# A minibinder against a TerB family protein

An arginine near the target's C-terminus marked one edge of the binding site, beside a patch of phenylalanines and leucines. The target was a bacterial tellurite resistance protein of the TerB family, or possibly one domain of it.

Target sequence: METKQKLPDLTREEFEVFLLIYVGHVDYNFSENEKEFIKKRTAPATFTKLFSLFLQNNDFFSLKIILKHKDKYYDSEESRHKLFLLLKDIFHIDGEYSRIEKVFVSFFQRLPNF

Starting binder: HKVLEEAIKIFEEKDETVPVEEAKKIIEKALEKVKKEGNELAYNLLNILYVFVDSFEDKGVVSKKDLVELLEEMEEVIEEKEN

Predicted complex (target, then binder):
């Protein structure tokens, strides 16, 4: 029931963890290298919280969470650059995500007001 | 991928801009087909496209060029995984 769920409010750091978890899982090959990369950037409790949140939601709702916080945190050229650097970092861990990186970069660059 | 190619052909027949409601219906039909096939990667990619279109709700239309180019990029991802 999509209408029953409220989009959570995440801090910038929590949002970035959630984003990295989501994009790392898109092709269902969320590697231990990718998990370790994310865990190095945040506290274990934060990772557990956001991974649980990811598992509780379908892909549509997860993307709506991402778009909500994209508008909140990535409204400047500098912050948008940081977003693309984060995407580059996680997609290049295993080398096999280069084409998925292109999809997400294109997705964000083509969004209204991005 | 057959479902994404069908969607590309449908969008290519459209004007330069596509009404958001029309684009959503096309993507929803593609999502249903891919869900029945059990192709989780294609399903996830089409959900990304659906959310992209939803982001244009205030404008009411979305670019045909953007829809086709995103779908082509998504096909490249699927072909890479399926080879």
């Amino acid at each position: 029931m999509e209408t029953k769920q409220k989009l959570p409010d995440l801090t910038r750091e929590e949002f970035e963890v959630f984003l990295l978890i989501y994009v790392g899982h898109v092709d269902y090959n969320f590697s231990e290298n990718e998990k370790e990369f994310i865990k190095k950037r945040t506290a274990p409790a934060t990772f557990t919280k956001l991974f649980s949140l990811f598992l509780q939601n379908n892909d549509f709702f997860s993307l709506k969470i991402i778009l909500k916080h994209k508008d909140k945190y990535y409204d400047s050229e500098e912050s948008r650059h940081k977003l693309f650097l984060l995407l580059k970092d996680i997609f290049h861990i295993d080398g096999e995500y280069s084409r998925i990186e292109k999809v997400f970069v294109s997705f964000f660059q083509r969004l209204p007001n991005f | 991928h057959k479902v994404l190619e069908e969607a590309i052909k449908i969008f290519e027949e459209k004007d330069e801009t596509v009404p958001v409601e029309e684009a959503k219906k096309i993507i929803e039909k593609a999502l249903e087909k891919v869900k029945k096939e059990g192709n989780e990667l294609a399903y996830n990619l089409l959900n990304i496209l659906y959310v992209f279109v939803d982001s244009f709700e205030d404008k009411g239309v979305v670019s045909k060029k953007d829809l086709v180019e995103l779908l082509e990029e998504m096909e490249e991802v699927i072909e890479e995984k399926e080879n």

All structures and binding effects here were computed, and none has been tested by experiment.

The 83-residue binder laid helix 3 across the hydrophobic patch, while acidic residues on helix 4 met the target's Arg99, Lys102 and Arg110. Each step began from the best design so far. Residues belong to the binder unless marked as the target's.

## Helix 3 and the hydrophobic patch

Step 1 was Asn44Ser + Phe52Leu. Asn44 had touched target Tyr28 and hydrogen-bonded to the backbone of target Val26, while Phe52 lay against target Phe107, Arg110 and Leu111. Put simply, the pair was predicted to make the binder stick more tightly, and it was carried forward. Ser44 hydrogen-bonded to target Tyr28 and Asp59, Leu52 kept the ring's partners, and Val51 reached target Phe107. Leu70 shifted from target Ser106 and Arg110 to Val103. Smaller side chains may have let the helix settle better, though neither substitution was tested alone.

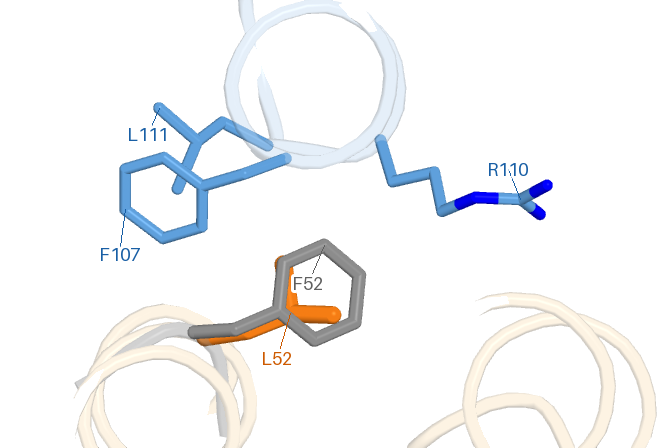
Phe52Leu beside target Phe107, Arg110 and Leu111, with the old side chain gray, the new one orange and target residues blue. Throughout, dashed lines are the polar contacts of just the one model drawn; a bond that most other predictions lack is treated as absent in the text.

Step 2 was Ile48Lys + Leu52Tyr + Asp54Ser + Ser55Gln. Ile48 had rested on target Leu63, Phe104 and Phe107, and Leu52 on target Phe107, Arg110 and Leu111. Asp54 had paired with target Lys64, and Ser55 touched target Pro112. Judged against the best design so far, the set conferred much weaker predicted binding. No reliable complex emerged, perhaps because a charge entered the hydrophobic patch as a salt bridge was removed.

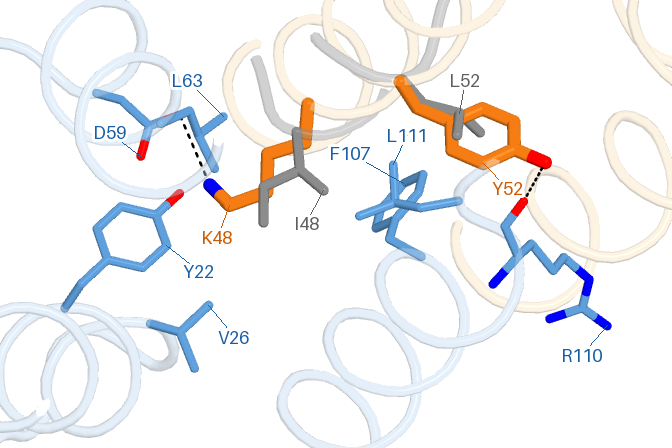
Ile48Lys and Leu52Tyr near target Leu63, Phe107, Arg110 and Leu111.

## The rim around target Asp27, Tyr28 and Asp59

Step 3 was Leu41Ile + Tyr50Arg + Met74Phe + Lys81Glu. Leu41 had contacted target Asp27, which Lys81 only grazed. Tyr50 lay on target Phe60, and Met74 on target Val103. Carrying these, the binder was expected to attach less firmly, and they were dropped. Ile41, Arg50 and Phe74 kept the same partners, but Leu70 lost target Val103. Glu81 put a negative charge near target Asp27, so repulsion plausibly contributed.

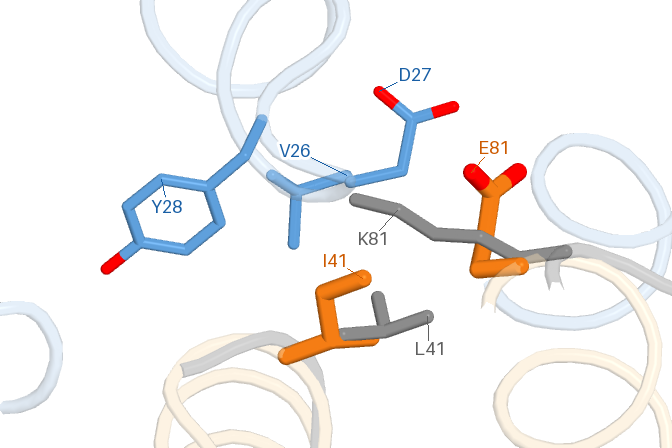
Leu41Ile and Lys81Glu near target Val26, Asp27 and Tyr28.

Step 4, Tyr43Gln, replaced a ring that only brushed target Asp59. All told, the variant was predicted to bind far more weakly. Gln43 made no lasting target contact, and Glu73 lost a salt bridge to target Arg110. These differences did not readily explain so large an effect.

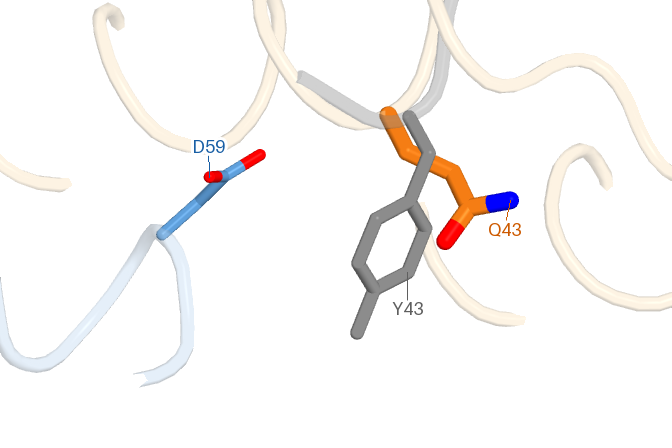
Tyr43Gln near target Asp59.

Step 5, Glu40Ser, shortened a side chain resting against target Tyr28. Put simply, the modelled binder stuck about as before, and Glu40 stayed. Serine still touched the ring, suggesting that this contact needed neither length nor negative charge.

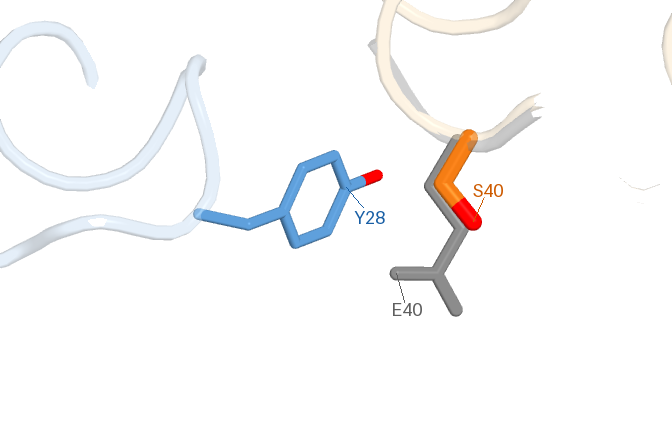
Glu40Ser beside target Tyr28.

Step 6, Ser44Val, removed the hydroxyl bonded to target Tyr28 and Asp59. Judged against the best design so far, it sharply diminished predicted binding. The binder could not be placed with confidence. Unlike serine or the original asparagine, valine has no side-chain group for hydrogen bonding, and its branched shape may also have crowded this polar spot.

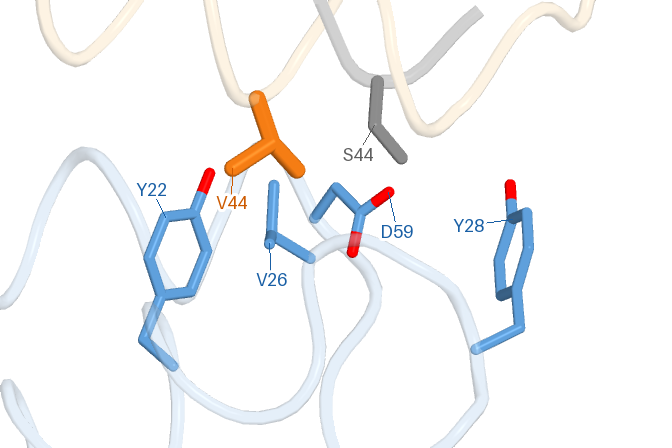
Ser44Val among target Tyr22, Val26, Tyr28 and Asp59.

## Contacts along helices 3 and 4

Step 7 was Val51Asp + Asp54Gln + Phe56Tyr + Asp66Glu. Val51 had nestled among target Phe60, Leu63, Leu67 and Phe107, and Phe56 against target Pro112. Asp54 and Asp66 had formed salt bridges with target Lys64 and Arg110, respectively. With this set, the binder was expected to attach far less firmly, and its position became uncertain. Burying a carboxylate at 51 was a likely cost, since it would shed water without gaining a polar partner, but the other substitutions could have contributed.

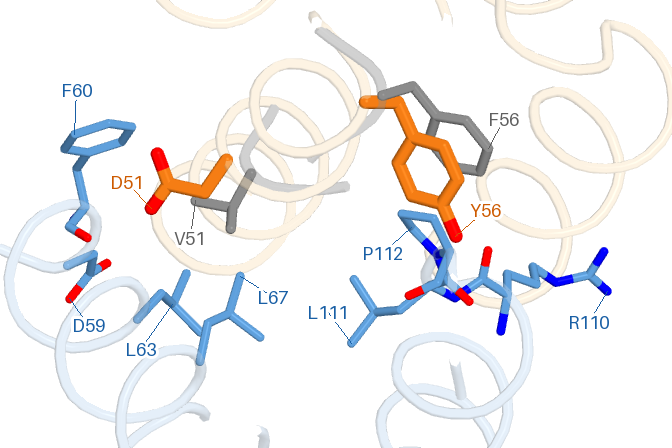
Val51Asp and Phe56Tyr, overlaid on the earlier design's pose, near target Phe60, Leu63, Leu67 and Pro112.

Step 8 was Glu40Lys + Leu41Phe + Glu69Asp + Val77Ala. Glu40 had touched target Tyr28, Leu41 target Asp27, and Val77 target Arg99 and Ile100, while Glu69 paired with target Arg110. All told, the variant bound more strongly in the prediction and became the best design so far. Phe41 spanned target Val26, Asp27 and Ile100, and the other new residues kept their predecessors' partners. Glu80 exchanged its salt bridge with target Arg99 for a hydrogen bond to that residue's backbone. The larger ring at 41 and smaller residue at 77 may have fitted well together, though no single substitution could be credited.

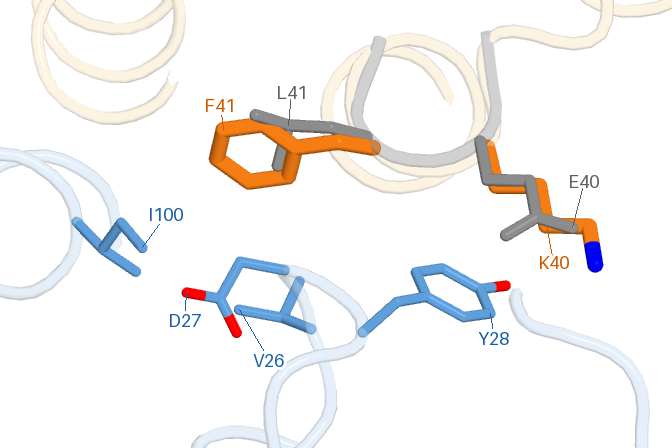
Leu41Phe and Glu40Lys near target Val26, Asp27, Tyr28 and Ile100.

Step 9 was Glu12Lys + Asn47Thr. Glu12, on helix 1, had no persistent target contact, whereas Asn47 lay against target Asp59. Put simply, the pair was predicted to make the binder stick much less tightly. No dependable arrangement was found, and this step alone could not separate the distant charge reversal from the interface substitution.

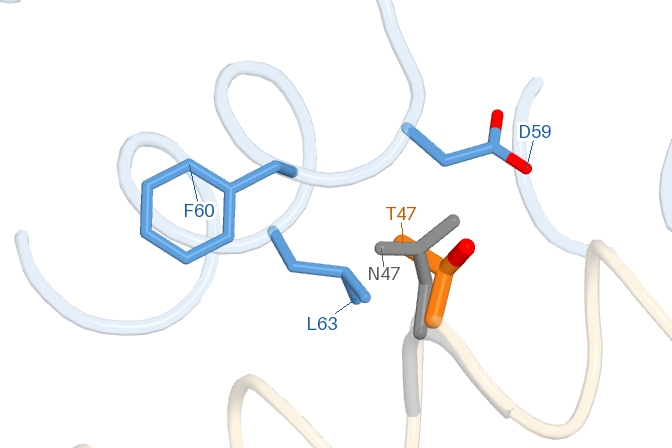
Asn47Thr near target Asp59, Phe60 and Leu63.

Step 10 was Phe41Lys + Asn47Phe. Phe41 had covered target Val26, Asp27 and Ile100, and Asn47 had met target Asp59. Against the best design so far, the pair conferred greatly diminished predicted binding, with no well-defined complex. Lysine may have replaced the ring's nonpolar contacts poorly, or phenylalanine may have been too bulky at 47.

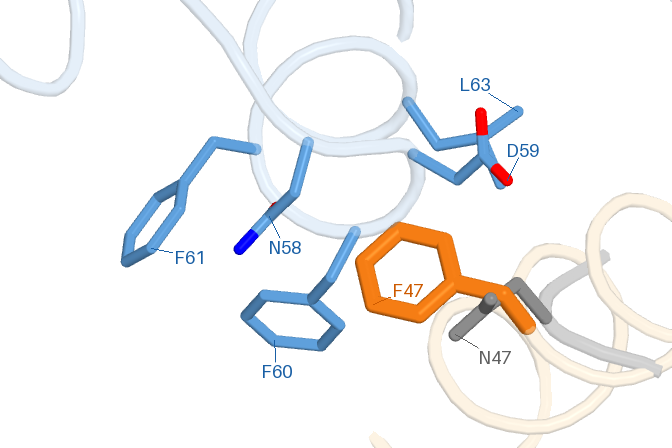
Asn47Phe, overlaid on the earlier design's pose, near target Asp59, Phe60 and Leu63.

Step 11 was Glu76Ala + Ala77Glu. Glu76 had formed salt bridges with target Arg99 and Lys102, while Ala77 sat against target Arg99 and Ile100. Carrying this swap, the binder was expected to attach much less firmly. The pose was unreliable despite an unchanged net charge. Moving the acid by one residue turns it about 100 degrees around the helix, probably away from its partners and toward the target's isoleucine.

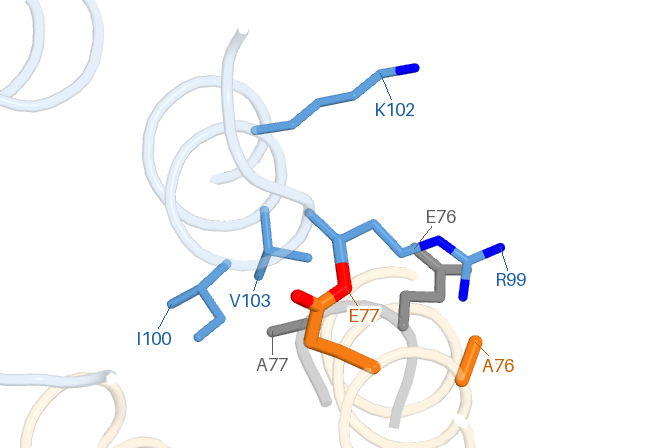
Glu76Ala and Ala77Glu near target Arg99, Ile100, Lys102 and Val103.

## Facing target Asp59, and behind the interface

Step 12 tested Asn47Thr alone, again replacing the asparagine against target Asp59. All told, this variant was predicted to bind more strongly, and it was kept. Thr47 touched both target Asp59 and Phe60, although Glu73 lost its salt bridge to target Arg110. Threonine's hydroxyl and methyl plausibly suited this border between polar and aromatic surface. The result implicated Glu12Lys, alone or in combination, in the loss at step 9.

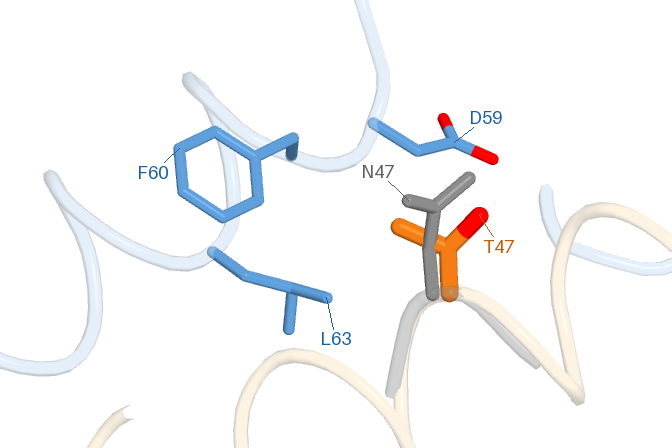
Asn47Thr on its own, beside target Asp59, Phe60 and Leu63.

Step 13, Leu31Met, altered a helix 2 residue with no regular target contact. Put simply, predicted binding stayed about the same, and Leu31 was retained. Methionine also stayed clear of the target, and probably served much as leucine had within the binder.

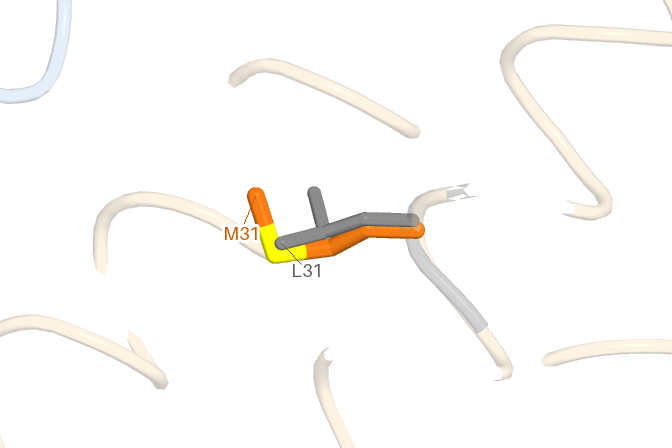
Leu31Met, with no target residue close enough to be drawn.

## The target's basic residues

Step 14 was Leu52Val + Asp54Asn + Leu70Val + Glu73Arg. Leu52 had contacted target Phe107, Arg110 and Leu111, and Asp54 had paired with target Lys64. Leu70 touched target Val103, while Glu73 lay along target Lys102 and hydrogen-bonded to target Ser106. Judged against the best design so far, the set greatly weakened predicted binding. No trustworthy pose remained. Shortened hydrophobic side chains, a neutralized acid and an arginine facing basic residues were all possible causes.

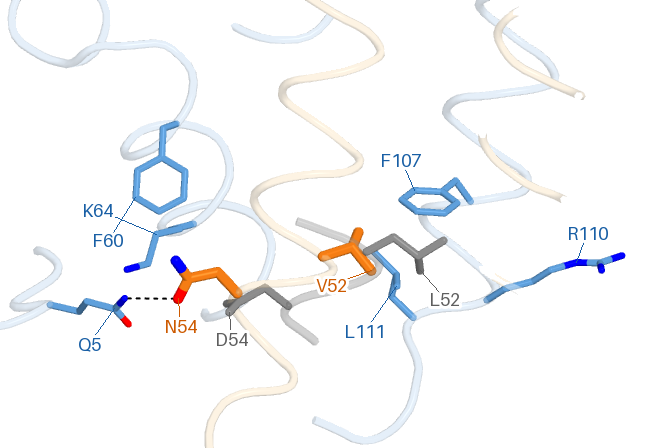
Leu52Val and Asp54Asn near target Lys64, Phe107, Arg110 and Leu111.

Step 15, Asp66Tyr, replaced an acid that lay against target Arg110 in a salt bridge. Carrying it, the binder was expected to attach far less firmly, and the complex was poorly defined. Tyrosine can stack against arginine, but here a bulky neutral ring apparently could not stand in for the compact carboxylate.

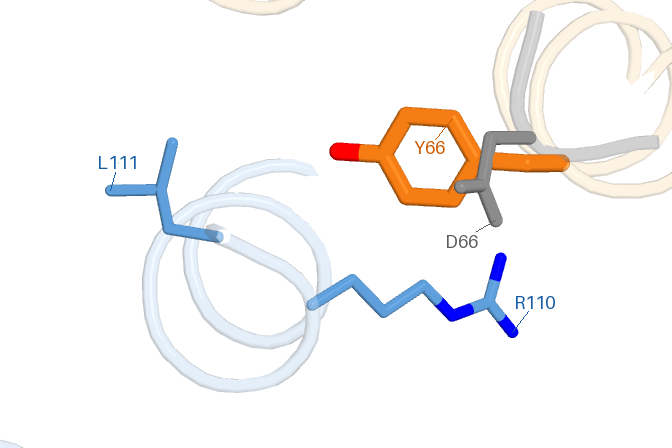
Asp66Tyr near target Arg110 and Leu111.

Step 16 was Ser55Asp + Glu76Gln. Ser55 had touched target Pro112, and Glu76 had bridged target Arg99 and Lys102. All told, the variant was predicted to bind much more weakly, with no convincing placement. Glutamine preserves glutamate's shape but not its charge, so the result, like step 11, was consistent with a need for an acid at 76. The new charge beside the proline could also have been responsible.

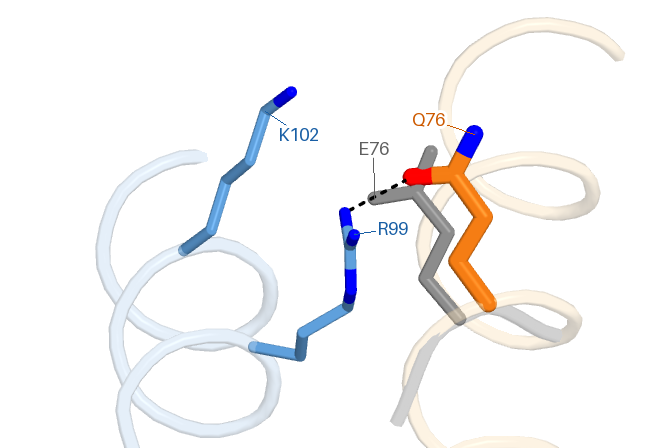
Glu76Gln near target Arg99 and Lys102.

## The hydrophobic patch and target Pro112

Step 17, Val51Ile, added one carbon to the side chain enclosed by target Phe60, Leu63, Leu67 and Phe107. Put simply, it was predicted to make the binder stick far less tightly. The binder's position became doubtful. Because isoleucine is also hydrophobic and branched, the likeliest explanation was a lack of room.

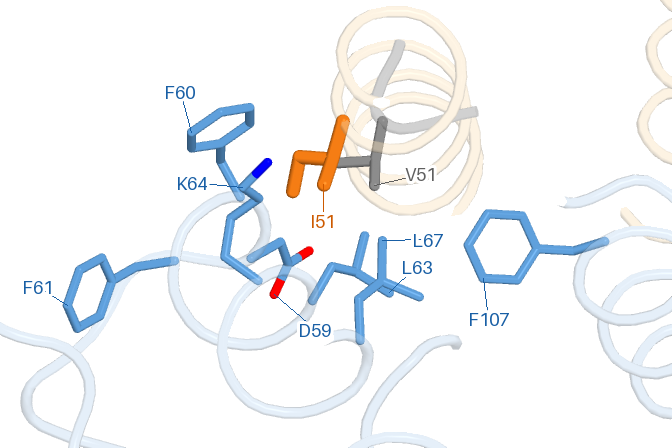
Val51Ile, overlaid on the earlier design's pose, among target Phe60, Leu63, Leu67 and Phe107.

Step 18 was Phe41Tyr + Val51Ala + Lys59Met + Glu80Leu. Phe41 had met target Val26, Asp27 and Ile100, and Val51 had occupied the hydrophobic pocket. Lys59 had skimmed target Pro112, and Glu80 lay against target Arg99. Compared with the best design so far, the set conferred much poorer predicted binding and no reliable structure. Alanine may have underfilled the pocket, although its effect was not isolated.

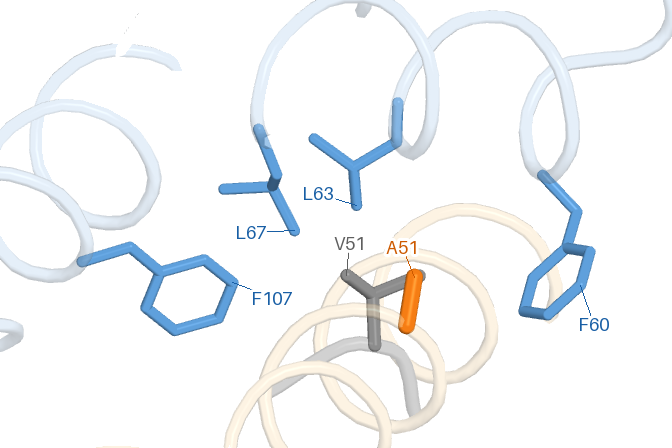
Val51Ala among target Phe60, Leu63, Leu67 and Phe107.

Step 19, Phe56Leu, removed the ring lying on target Pro112. Carrying it, the binder was expected to attach much less firmly, and no secure pose was found. Proline stacks well against aromatic faces, and leucine probably could not reproduce that fit.

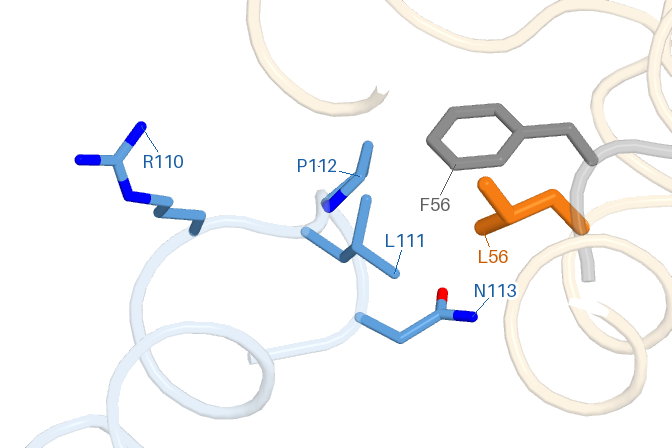
Phe56Leu near target Arg110, Leu111, Pro112 and Asn113.

## The whole interface

The best design overall came from step 12 and carried Glu40Lys + Leu41Phe + Asn44Ser + Asn47Thr + Phe52Leu + Glu69Asp + Val77Ala. It was predicted to bind far better than the starting design, with a confidently modelled interface.

Final binder: HKVLEEAIKIFEEKDETVPVEEAKKIIEKALEKVKKEGNKFAYSLLTILYVLVDSFEDKGVVSKKDLVDLLEEMEEAIEEKEN

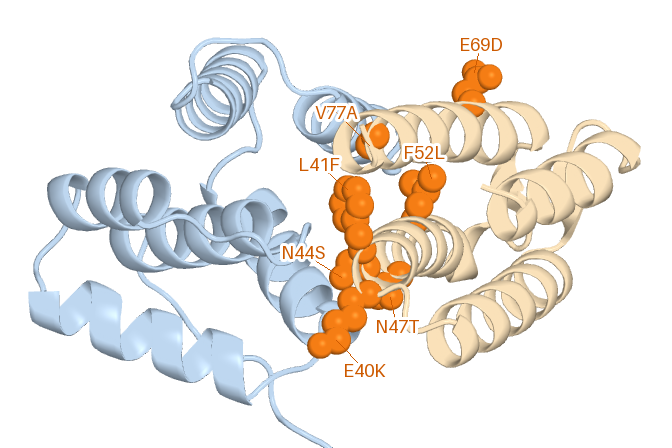
The final complex, with the target pale blue, the binder pale orange and side chains that differ from the start as orange spheres.

The predictions favored closely fitted hydrophobic residues along helix 3: Ile48, Val51 and Leu52 over the patch around target Leu63 and Phe107, Phe56 on target Pro112, and Phe41 near target Val26 and Ile100. Beside target Asp59, they favored the small hydroxyl-bearing Ser44 and Thr47, along with Tyr43 for reasons that stayed unclear. Position 40 appeared more tolerant.

Around this core, they favored acids facing the target's basic residues: Asp54 for Lys64, Asp66 and Asp69 for Arg110, and Glu76 for Arg99 and Lys102. Single substitutions argued most directly against extra bulk at 51, a nonpolar residue at 44, losing the rings at 43 or 56, and replacing the acid at 66 with a ring. Combined substitutions suggested, less certainly, avoiding charges in the hydrophobic patch and an acid near target Asp27.